The target is an Immunity protein 35 domain-containing protein from Acinetobacter, possibly a single domain of it: MNFIQAKEIALKELTEISNYLGEKCIFFKTYEVKDKGWVFSYNTEEYLLKQNYSHALAGNHPMFVTLDGKLKYINLEEYDKLFENTWTKVIVE

The starting binder is a nanobody of 112 residues: EVQLVESGGGLVQAGGSLRLSCVASGIKLEDEVMAWYRQPPGNERDWVATILLSRIEYADSVKGRFTVSRDNAKNTLYLQMNSLEPEDTATYYCWDLLKPIWGQGTLVTVSS

Folding the sequences together gives this model.
């Protein structure tokens, strides 16, 4: 599985979240973790771009897409463990 | 440690232009959600503009007059301010939303 495929999986999930919330969400940090997968962090466009703090999501754990295409949400401990591996920033656009 | 240092403020006549800089250390600006805010004398800080990756959003009051850019090699955020008006008089701050952290500010005074 490559980044393009992982991004498609994460964007599908992000669209479902956006529909559930009734407002647009975007990714603002994405990383490739060598031999593990990809981490996608998101929040509402209104919060990130327009600085509207009343739209900030809380408890919205990052998405993690594994090399075999499974998507899960990861907590802080799992996040920290993943970033003990080699990682690089990647662009979602 | 993360630091944001603004510069480029000064006294300018109405209709003039200024370019502000925000130099960052301890972070890569391209990885952050960065914004410009301004605080007019005796008032609260007001949002001016945000940059996230290639996405830029402006407050209505500055749209068309102000331009945000980022030089990733210099780790510097810019605010180009054109067609300045006396109501643009404020201390201008850069802001890293996700830290969060403020710079110390740079004063812009626009005289009529």
């Amino acid at each position: 599985m490559n980044f393009i495929q992982a991004k498609e999986i994460a964007l599908k999930e992000l669209t479902e979240i956006s529909n559930y919330l009734g407002e647009k969400c975007i990714f603002f940090k994405t990383y490739e973790v060598k031999d593990k997968g990809w981490v996608f962090s998101y929040n509402t466009e209104e919060y990130l771009l327009k600085q509207n703090y009343s739209h900030a999501l809380a408890g919205n754990h990052p998405m993690f897409v594994t090399l075999d295409g499974k998507l899960k949400y990861i907590n802080l401990e799992e996040y920290d463990k993943l970033f003990e591996n080699t990682w690089t920033k990647v662009i979602v656009e | 440690e993360v630091q944001l240092v603004e510069s480029g403020g000064g006294l300018v006549q109405a209709g003039g232009s200024l370019r502000l800089s925000c130099v960052a250390s301890g972070i890569k600006l391209e990885d952050e959600v960065m914004a410009w805010y301004r605080q007019p004398p005796g008032n609260e800080r007001d949002w001016v503009a945000t940059i996230l990756l290639s996405r830029i959003e402006y407050a209505d009051s500055v749209k068309g007059r102000f331009t945000v850019s980022r030089d990733n090699a210099k780790n510097t955020l810019y605010l180009q301010m054109n067609s300045l008006e006396p109501e643009d008089t404020a201390t201008y701050y850069c802001w890293d939303l996700l830290k969060p952290i403020w710079g110390q500010g740079t004063l812009v005074t626009v005289s009529s």

The site centers on a mostly helical stretch of the target that includes Y47, L48, L49, K50, Q51 and Y53. Strand residues I26, F28 and K29 also belong to it, as does the tail from K89 to E93. The nanobody meets this surface with its three variable loops (CDRs) and with framework residues Y37 and W47. Both chains are numbered sequentially, with no antibody numbering scheme.

Nothing here is measured in a laboratory: every structure and every outcome is computed. Each step alters the working design, meaning the best so far, and is compared with it.

The first step combines R55L and E57H in CDR2, and the modelled interface deteriorates sharply. In the starting design, the binder's R55 lies against the target's I26 and L49, while its E57 rests on L49 and K50. Charged residues can make such contacts with the nonpolar stems of their side chains. The variant has no reliable placement on the target, so there are no new contacts to inspect, and neither change can be singled out.

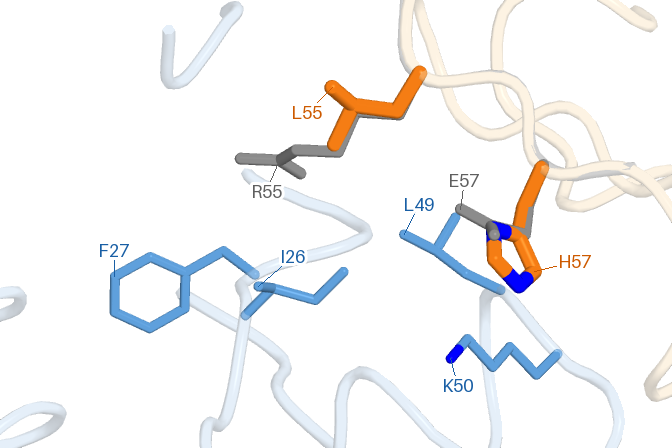
R55L and E57H are overlaid on the earlier pose near the target's I26, L49 and K50, with old side chains in gray, new ones in orange and target residues in blue. Only one of the repeated predictions is pictured each time, with dashes for its possible hydrogen bonds; some don't hold up in repeat predictions, and the text doesn't count them.

Next, R55I together with W95L is strongly disfavored by the calculation. The binder's W95, in CDR3, had hydrogen bonds to the target's Q51 and Y53, which a leucine side chain cannot make. Isoleucine, meanwhile, lacks arginine's reach and charge. Either loss could explain why no dependable complex emerges.

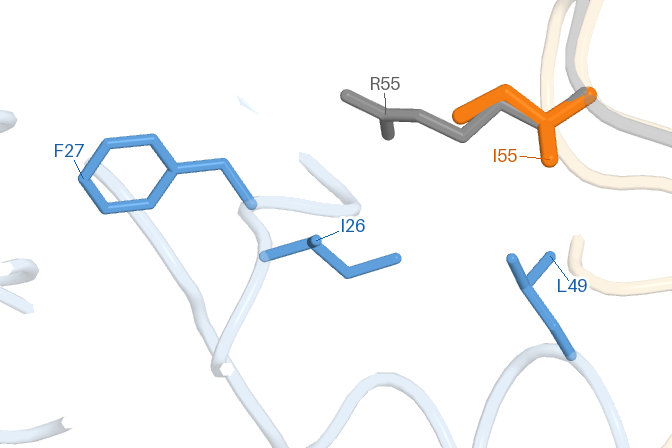
R55I is laid onto the earlier pose beside the target's I26, F27 and L49.

S54T, a single change in CDR2, is predicted to be highly deleterious. The binder's S54 hydrogen-bonds to the target's E93 through both backbone and side chain, whereas threonine only grazes it. Elsewhere, the binder's V33 loses the target's L48, and its L98 picks up K29. Threonine keeps the hydroxyl but adds a methyl branch, so the difficulty may lie in the room available or the shape of the loop.

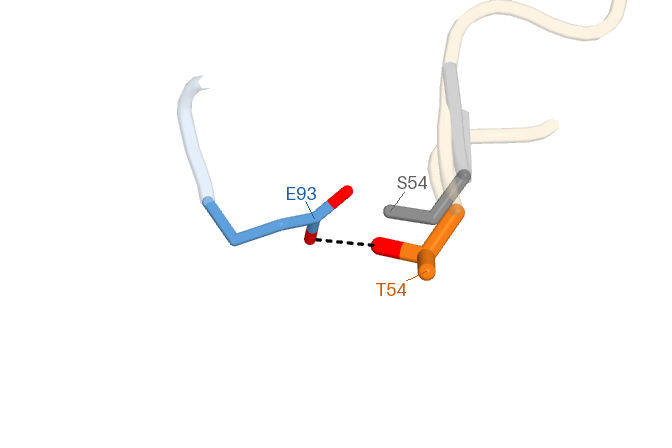
S54T is shown with the target's E93.

With E57Y, the modelled interface deteriorates severely. The glutamate's contacts with the target's L49 and K50 give way to a complex too uncertain to interpret. Since this change comes alone, it suggests that binder position 57 has trouble accommodating a large ring, which could also apply to the earlier histidine.

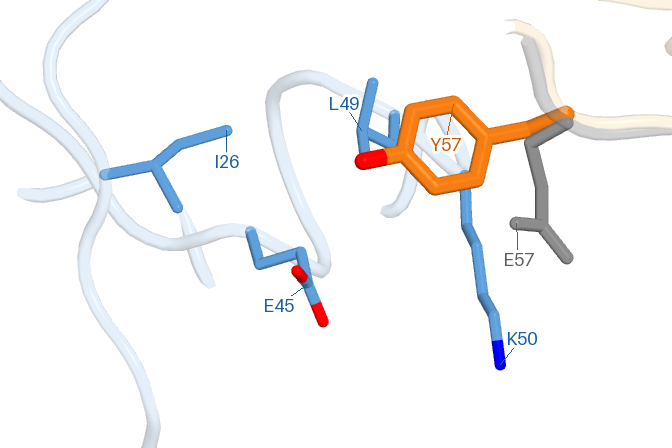
E57Y is superimposed on the earlier pose among the target's I26, E45, L49 and K50.

The pair R55Y and W95L is predicted to be very damaging. Tyrosine could in principle cover the target's I26 and L49 as arginine does, but the nanobody finds no convincing position. The tryptophan that bonds to the target's Q51 and Y53 is again missing, so this step cannot tell us how tyrosine would fare by itself.

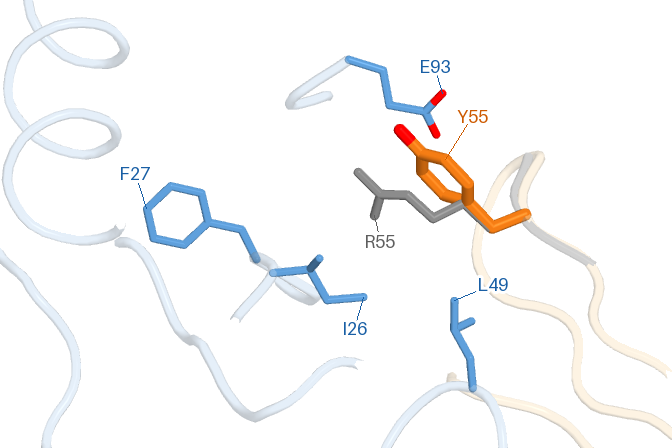
R55Y is placed on the earlier pose near the target's I26, F27, L49 and E93.

The calculation disfavors L97N in CDR3. The binder's leucine nestles against the target's Y47, L48 and Y53, a patch of aromatic and aliphatic side chains. Asparagine exchanges that packing for hydrogen bonds to Y47 and Q51. New hydrogen bonds are not automatically a gain, because polar groups give up bonds to water to form them, and here they apparently fail to repay the lost hydrophobic contact.

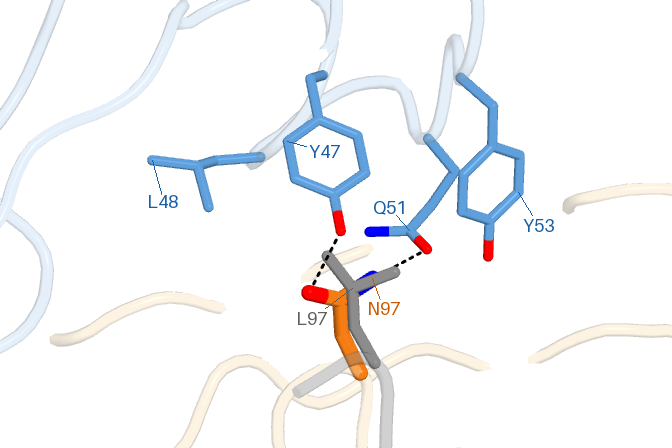
L97N appears with the target's Y47, L48, Q51 and Y53.

Returning to CDR2, S54L is strongly disfavored. Leucine removes the hydroxyl that bonded to the target's E93, and the model no longer settles on a binding arrangement. Threonine retains a hydroxyl and also fares badly, so the simplest inference covering both is that a side chain larger than serine fits poorly here.

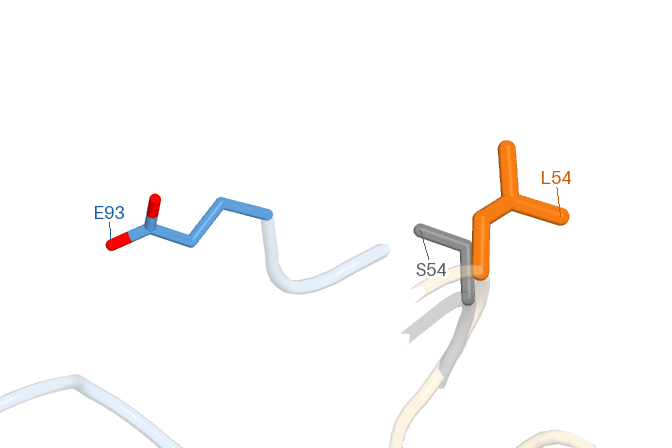
L98F is predicted to be neutral. The binder's L98 touches the target's F28, and the larger phenylalanine keeps that contact while also reaching Y47 and L48. At the same time, the binder's W95 loses its hydrogen bond to the target's Q51. The gain and the loss may cancel, and the working design keeps its leucine.



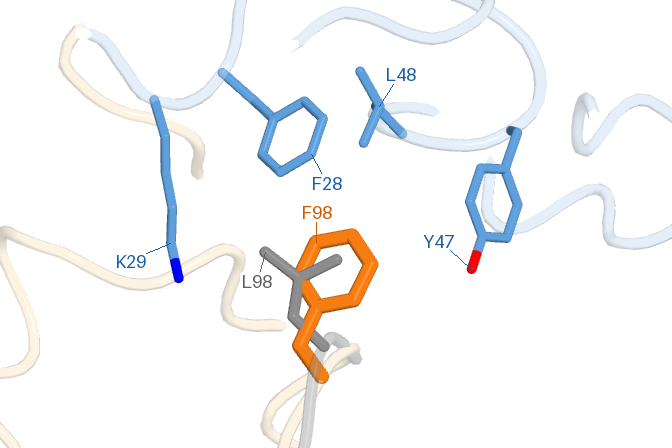
L98F is drawn with the target's F28, K29, Y47 and L48.

L52W is predicted to do major damage. The binder's L52, in CDR2, sits among the target's F28, L48 and L49, where strand and helix form a hydrophobic surface. Tryptophan is hydrophobic too, yet it yields no trustworthy complex. Shape probably matters as much as chemistry here, with the broad, rigid ring unable to reproduce leucine's fit.

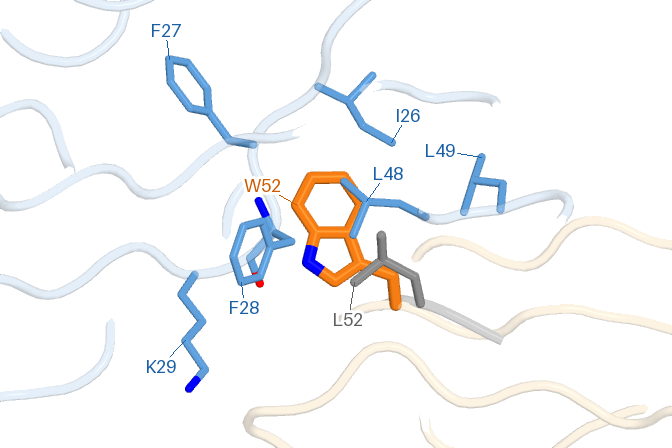
L52W is shown amid the target's I26, F28, L48 and L49.

When L53N and E57A are made together, the modelled interface improves. The binder's N53 keeps the leucine's contact with the target's E93 and adds I91. Its A57 still touches L49 but no longer reaches K50, and its L98 gains contact with K29. Asparagine may suit the charged surroundings of E93, or alanine may ease crowding near the helix; the step does not separate these possibilities. Both changes enter the working design.

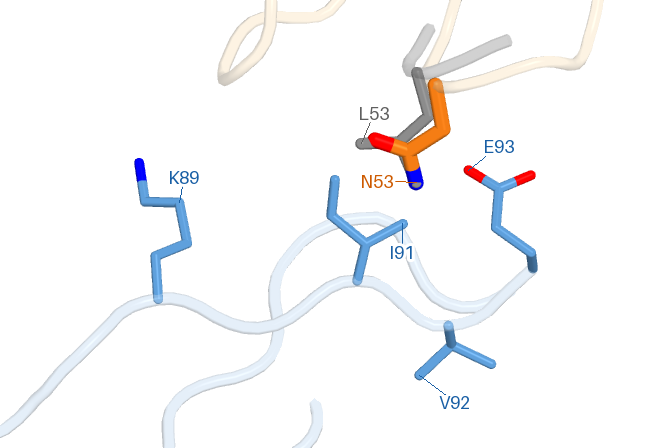
L53N is seen beside the target's K89, I91, V92 and E93.

On this new background, L52P with S54A is heavily disfavored by the calculation. Proline replaces the leucine seated against the target's F28, L48 and L49, and alanine removes the hydroxyl that bonds to E93. The variant cannot be placed with confidence, and the two effects are entangled.

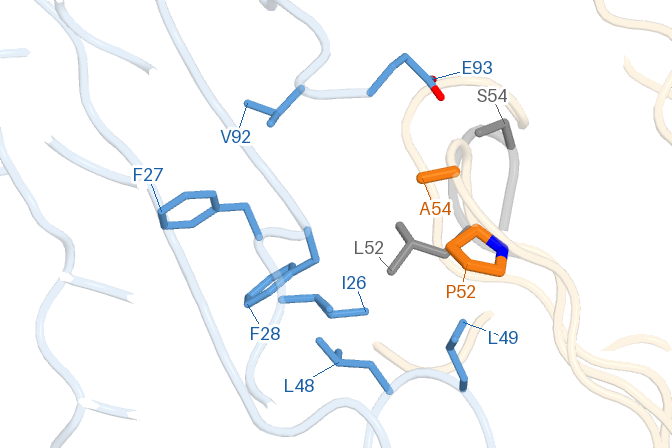
L52P and S54A are overlaid on the earlier pose near the target's F28, L48, L49 and E93.

Combining A35N in CDR1 with L98Y in CDR3 makes the modelled interface deteriorate greatly. The binder's small A35 lies against the target's Q51, and its L98 against F28 and K29. No credible arrangement remains. Phenylalanine was tolerated at position 98 on the earlier background, so suspicion falls on crowding by asparagine or on tyrosine's extra hydroxyl, though neither is tested alone.

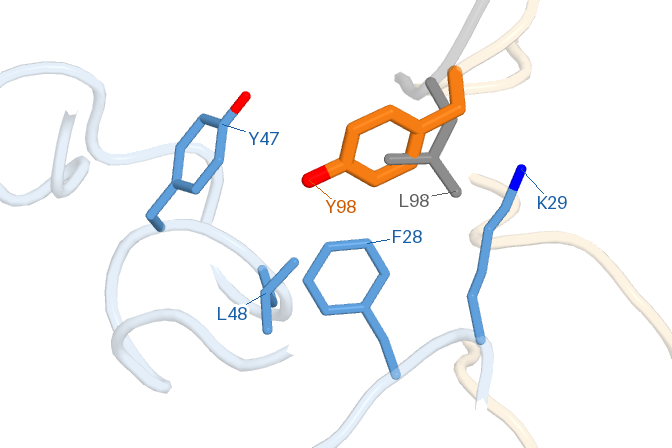
L98Y is displayed with the target's F28, K29, Y47 and L48.

L97A is predicted to be severely deleterious. Alanine abandons the target's Y47, L48 and Y53 and merely brushes Q51. The binder's Y37 also loses its hydrogen bond to Q51, and moving the binder's K99 away from the like-charged target K29 does not compensate. Together with the asparagine result, this suggests that position 97 needs enough nonpolar bulk to fill its patch.

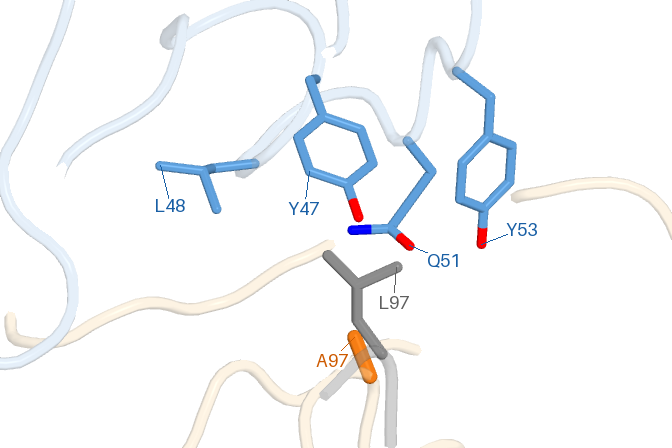
L97A is shown facing the target's Y47, L48, Q51 and Y53.

Made by itself, L52P is strongly disfavored. The model again finds no firm placement, so proline is enough to explain the earlier paired result, and S54A remains unjudged. Proline is shorter than leucine and constrains the backbone, either of which could spoil the fit against the target's F28, L48 and L49.

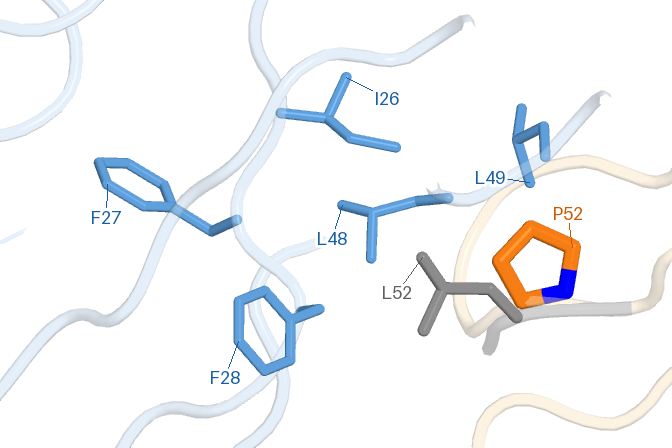
L52P is laid onto the earlier pose beside the target's I26, F28, L48 and L49.

The calculation also weighs heavily against T50M. The binder's T50, in CDR2, both touches the target's L49 and hydrogen-bonds to its backbone. Methionine is longer and has no hydroxyl, and the resulting complex is too uncertain to read. A short polar side chain seems well matched to a place so near the target's main chain.

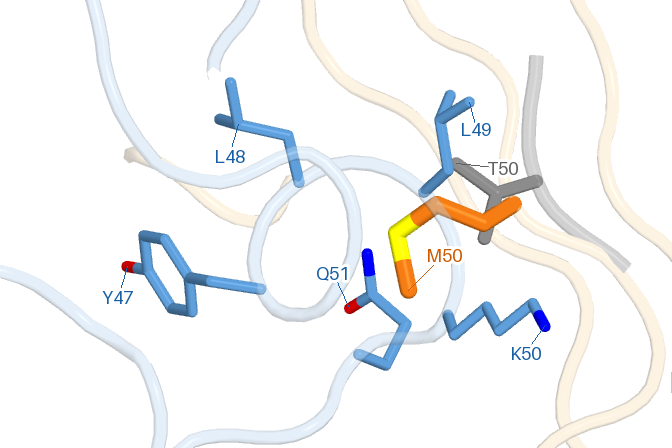
T50M is superimposed on the earlier pose along the target's Y47 to Q51.

W95S is predicted to be damaging. Serine makes no lasting contact with the target, so the tryptophan's bonds to Q51 and Y53 disappear. The interface rearranges: the binder's E32 forms a salt bridge with the target's K29, V33 meets F28, and T50 bonds to Q51, while L98 loses K29. These new contacts may cushion the loss. Tryptophan's reach appears useful, which is consistent with both earlier pairs containing W95L.

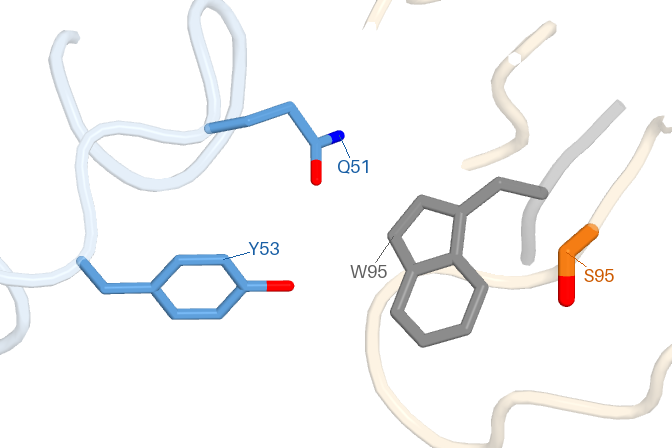
W95S appears with the target's Q51 and Y53.

D31Y, in CDR1, is predicted to be beneficial. The binder's aspartate formed a salt bridge with the target's K89. Tyrosine instead lies against V90 and V92 and makes a backbone hydrogen bond to K29, while the neighboring binder residue E30 also reaches V92. In exchange, the binder's N53 loses I91, S54 loses its bond to E93, and L98 loses K29. Covering the valines with a ring plausibly outweighs these losses, since surface salt bridges often contribute little. The change is kept, and it shows that the bond to E93 is dispensable in this arrangement.

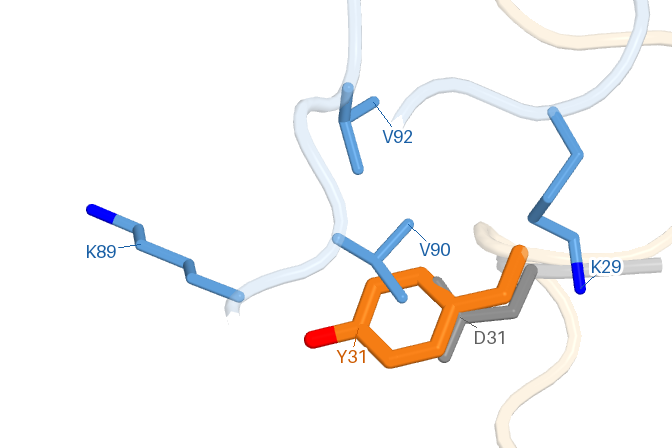
D31Y is shown with the target's K29, K89, V90 and V92.

The best design overall carries D31Y, L53N and E57A, and its modelled interface is confident and greatly improved over the start: EVQLVESGGGLVQAGGSLRLSCVASGIKLEYEVMAWYRQPPGNERDWVATILNSRIAYADSVKGRFTVSRDNAKNTLYLQMNSLEPEDTATYYCWDLLKPIWGQGTLVTVSS

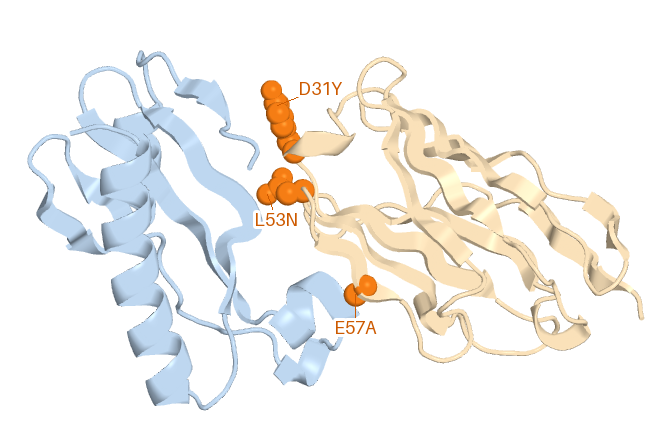
The whole final complex is shown with the target in pale blue, the binder in pale orange and the side chains that differ from the start as orange spheres.

The predictions favor a binder that covers the target's F28, Y47, L48, L49 and Y53 with well-fitted nonpolar side chains. Leucine at binder positions 52 and 97 carries much of this, while position 98 accepts leucine or phenylalanine. Around that core, the favored polar contacts are T50 to the target's L49 backbone, Y37 to Q51, and W95 to Q51 and Y53. Tyrosine at binder position 31 extends the interface over the target's V90 and V92.

In the rest of CDR2, the predictions favor serine at 54 and, as a pair, asparagine at 53 with alanine at 57. The binder's R55 ends up against the target's I26 and L49 with a salt bridge to E45, despite the nearby K24, though it is never changed alone. The calculation argues against extra bulk at 50, 52, 54 or 57, proline at 52, a small or polar residue at 97, and giving up the tryptophan at 95.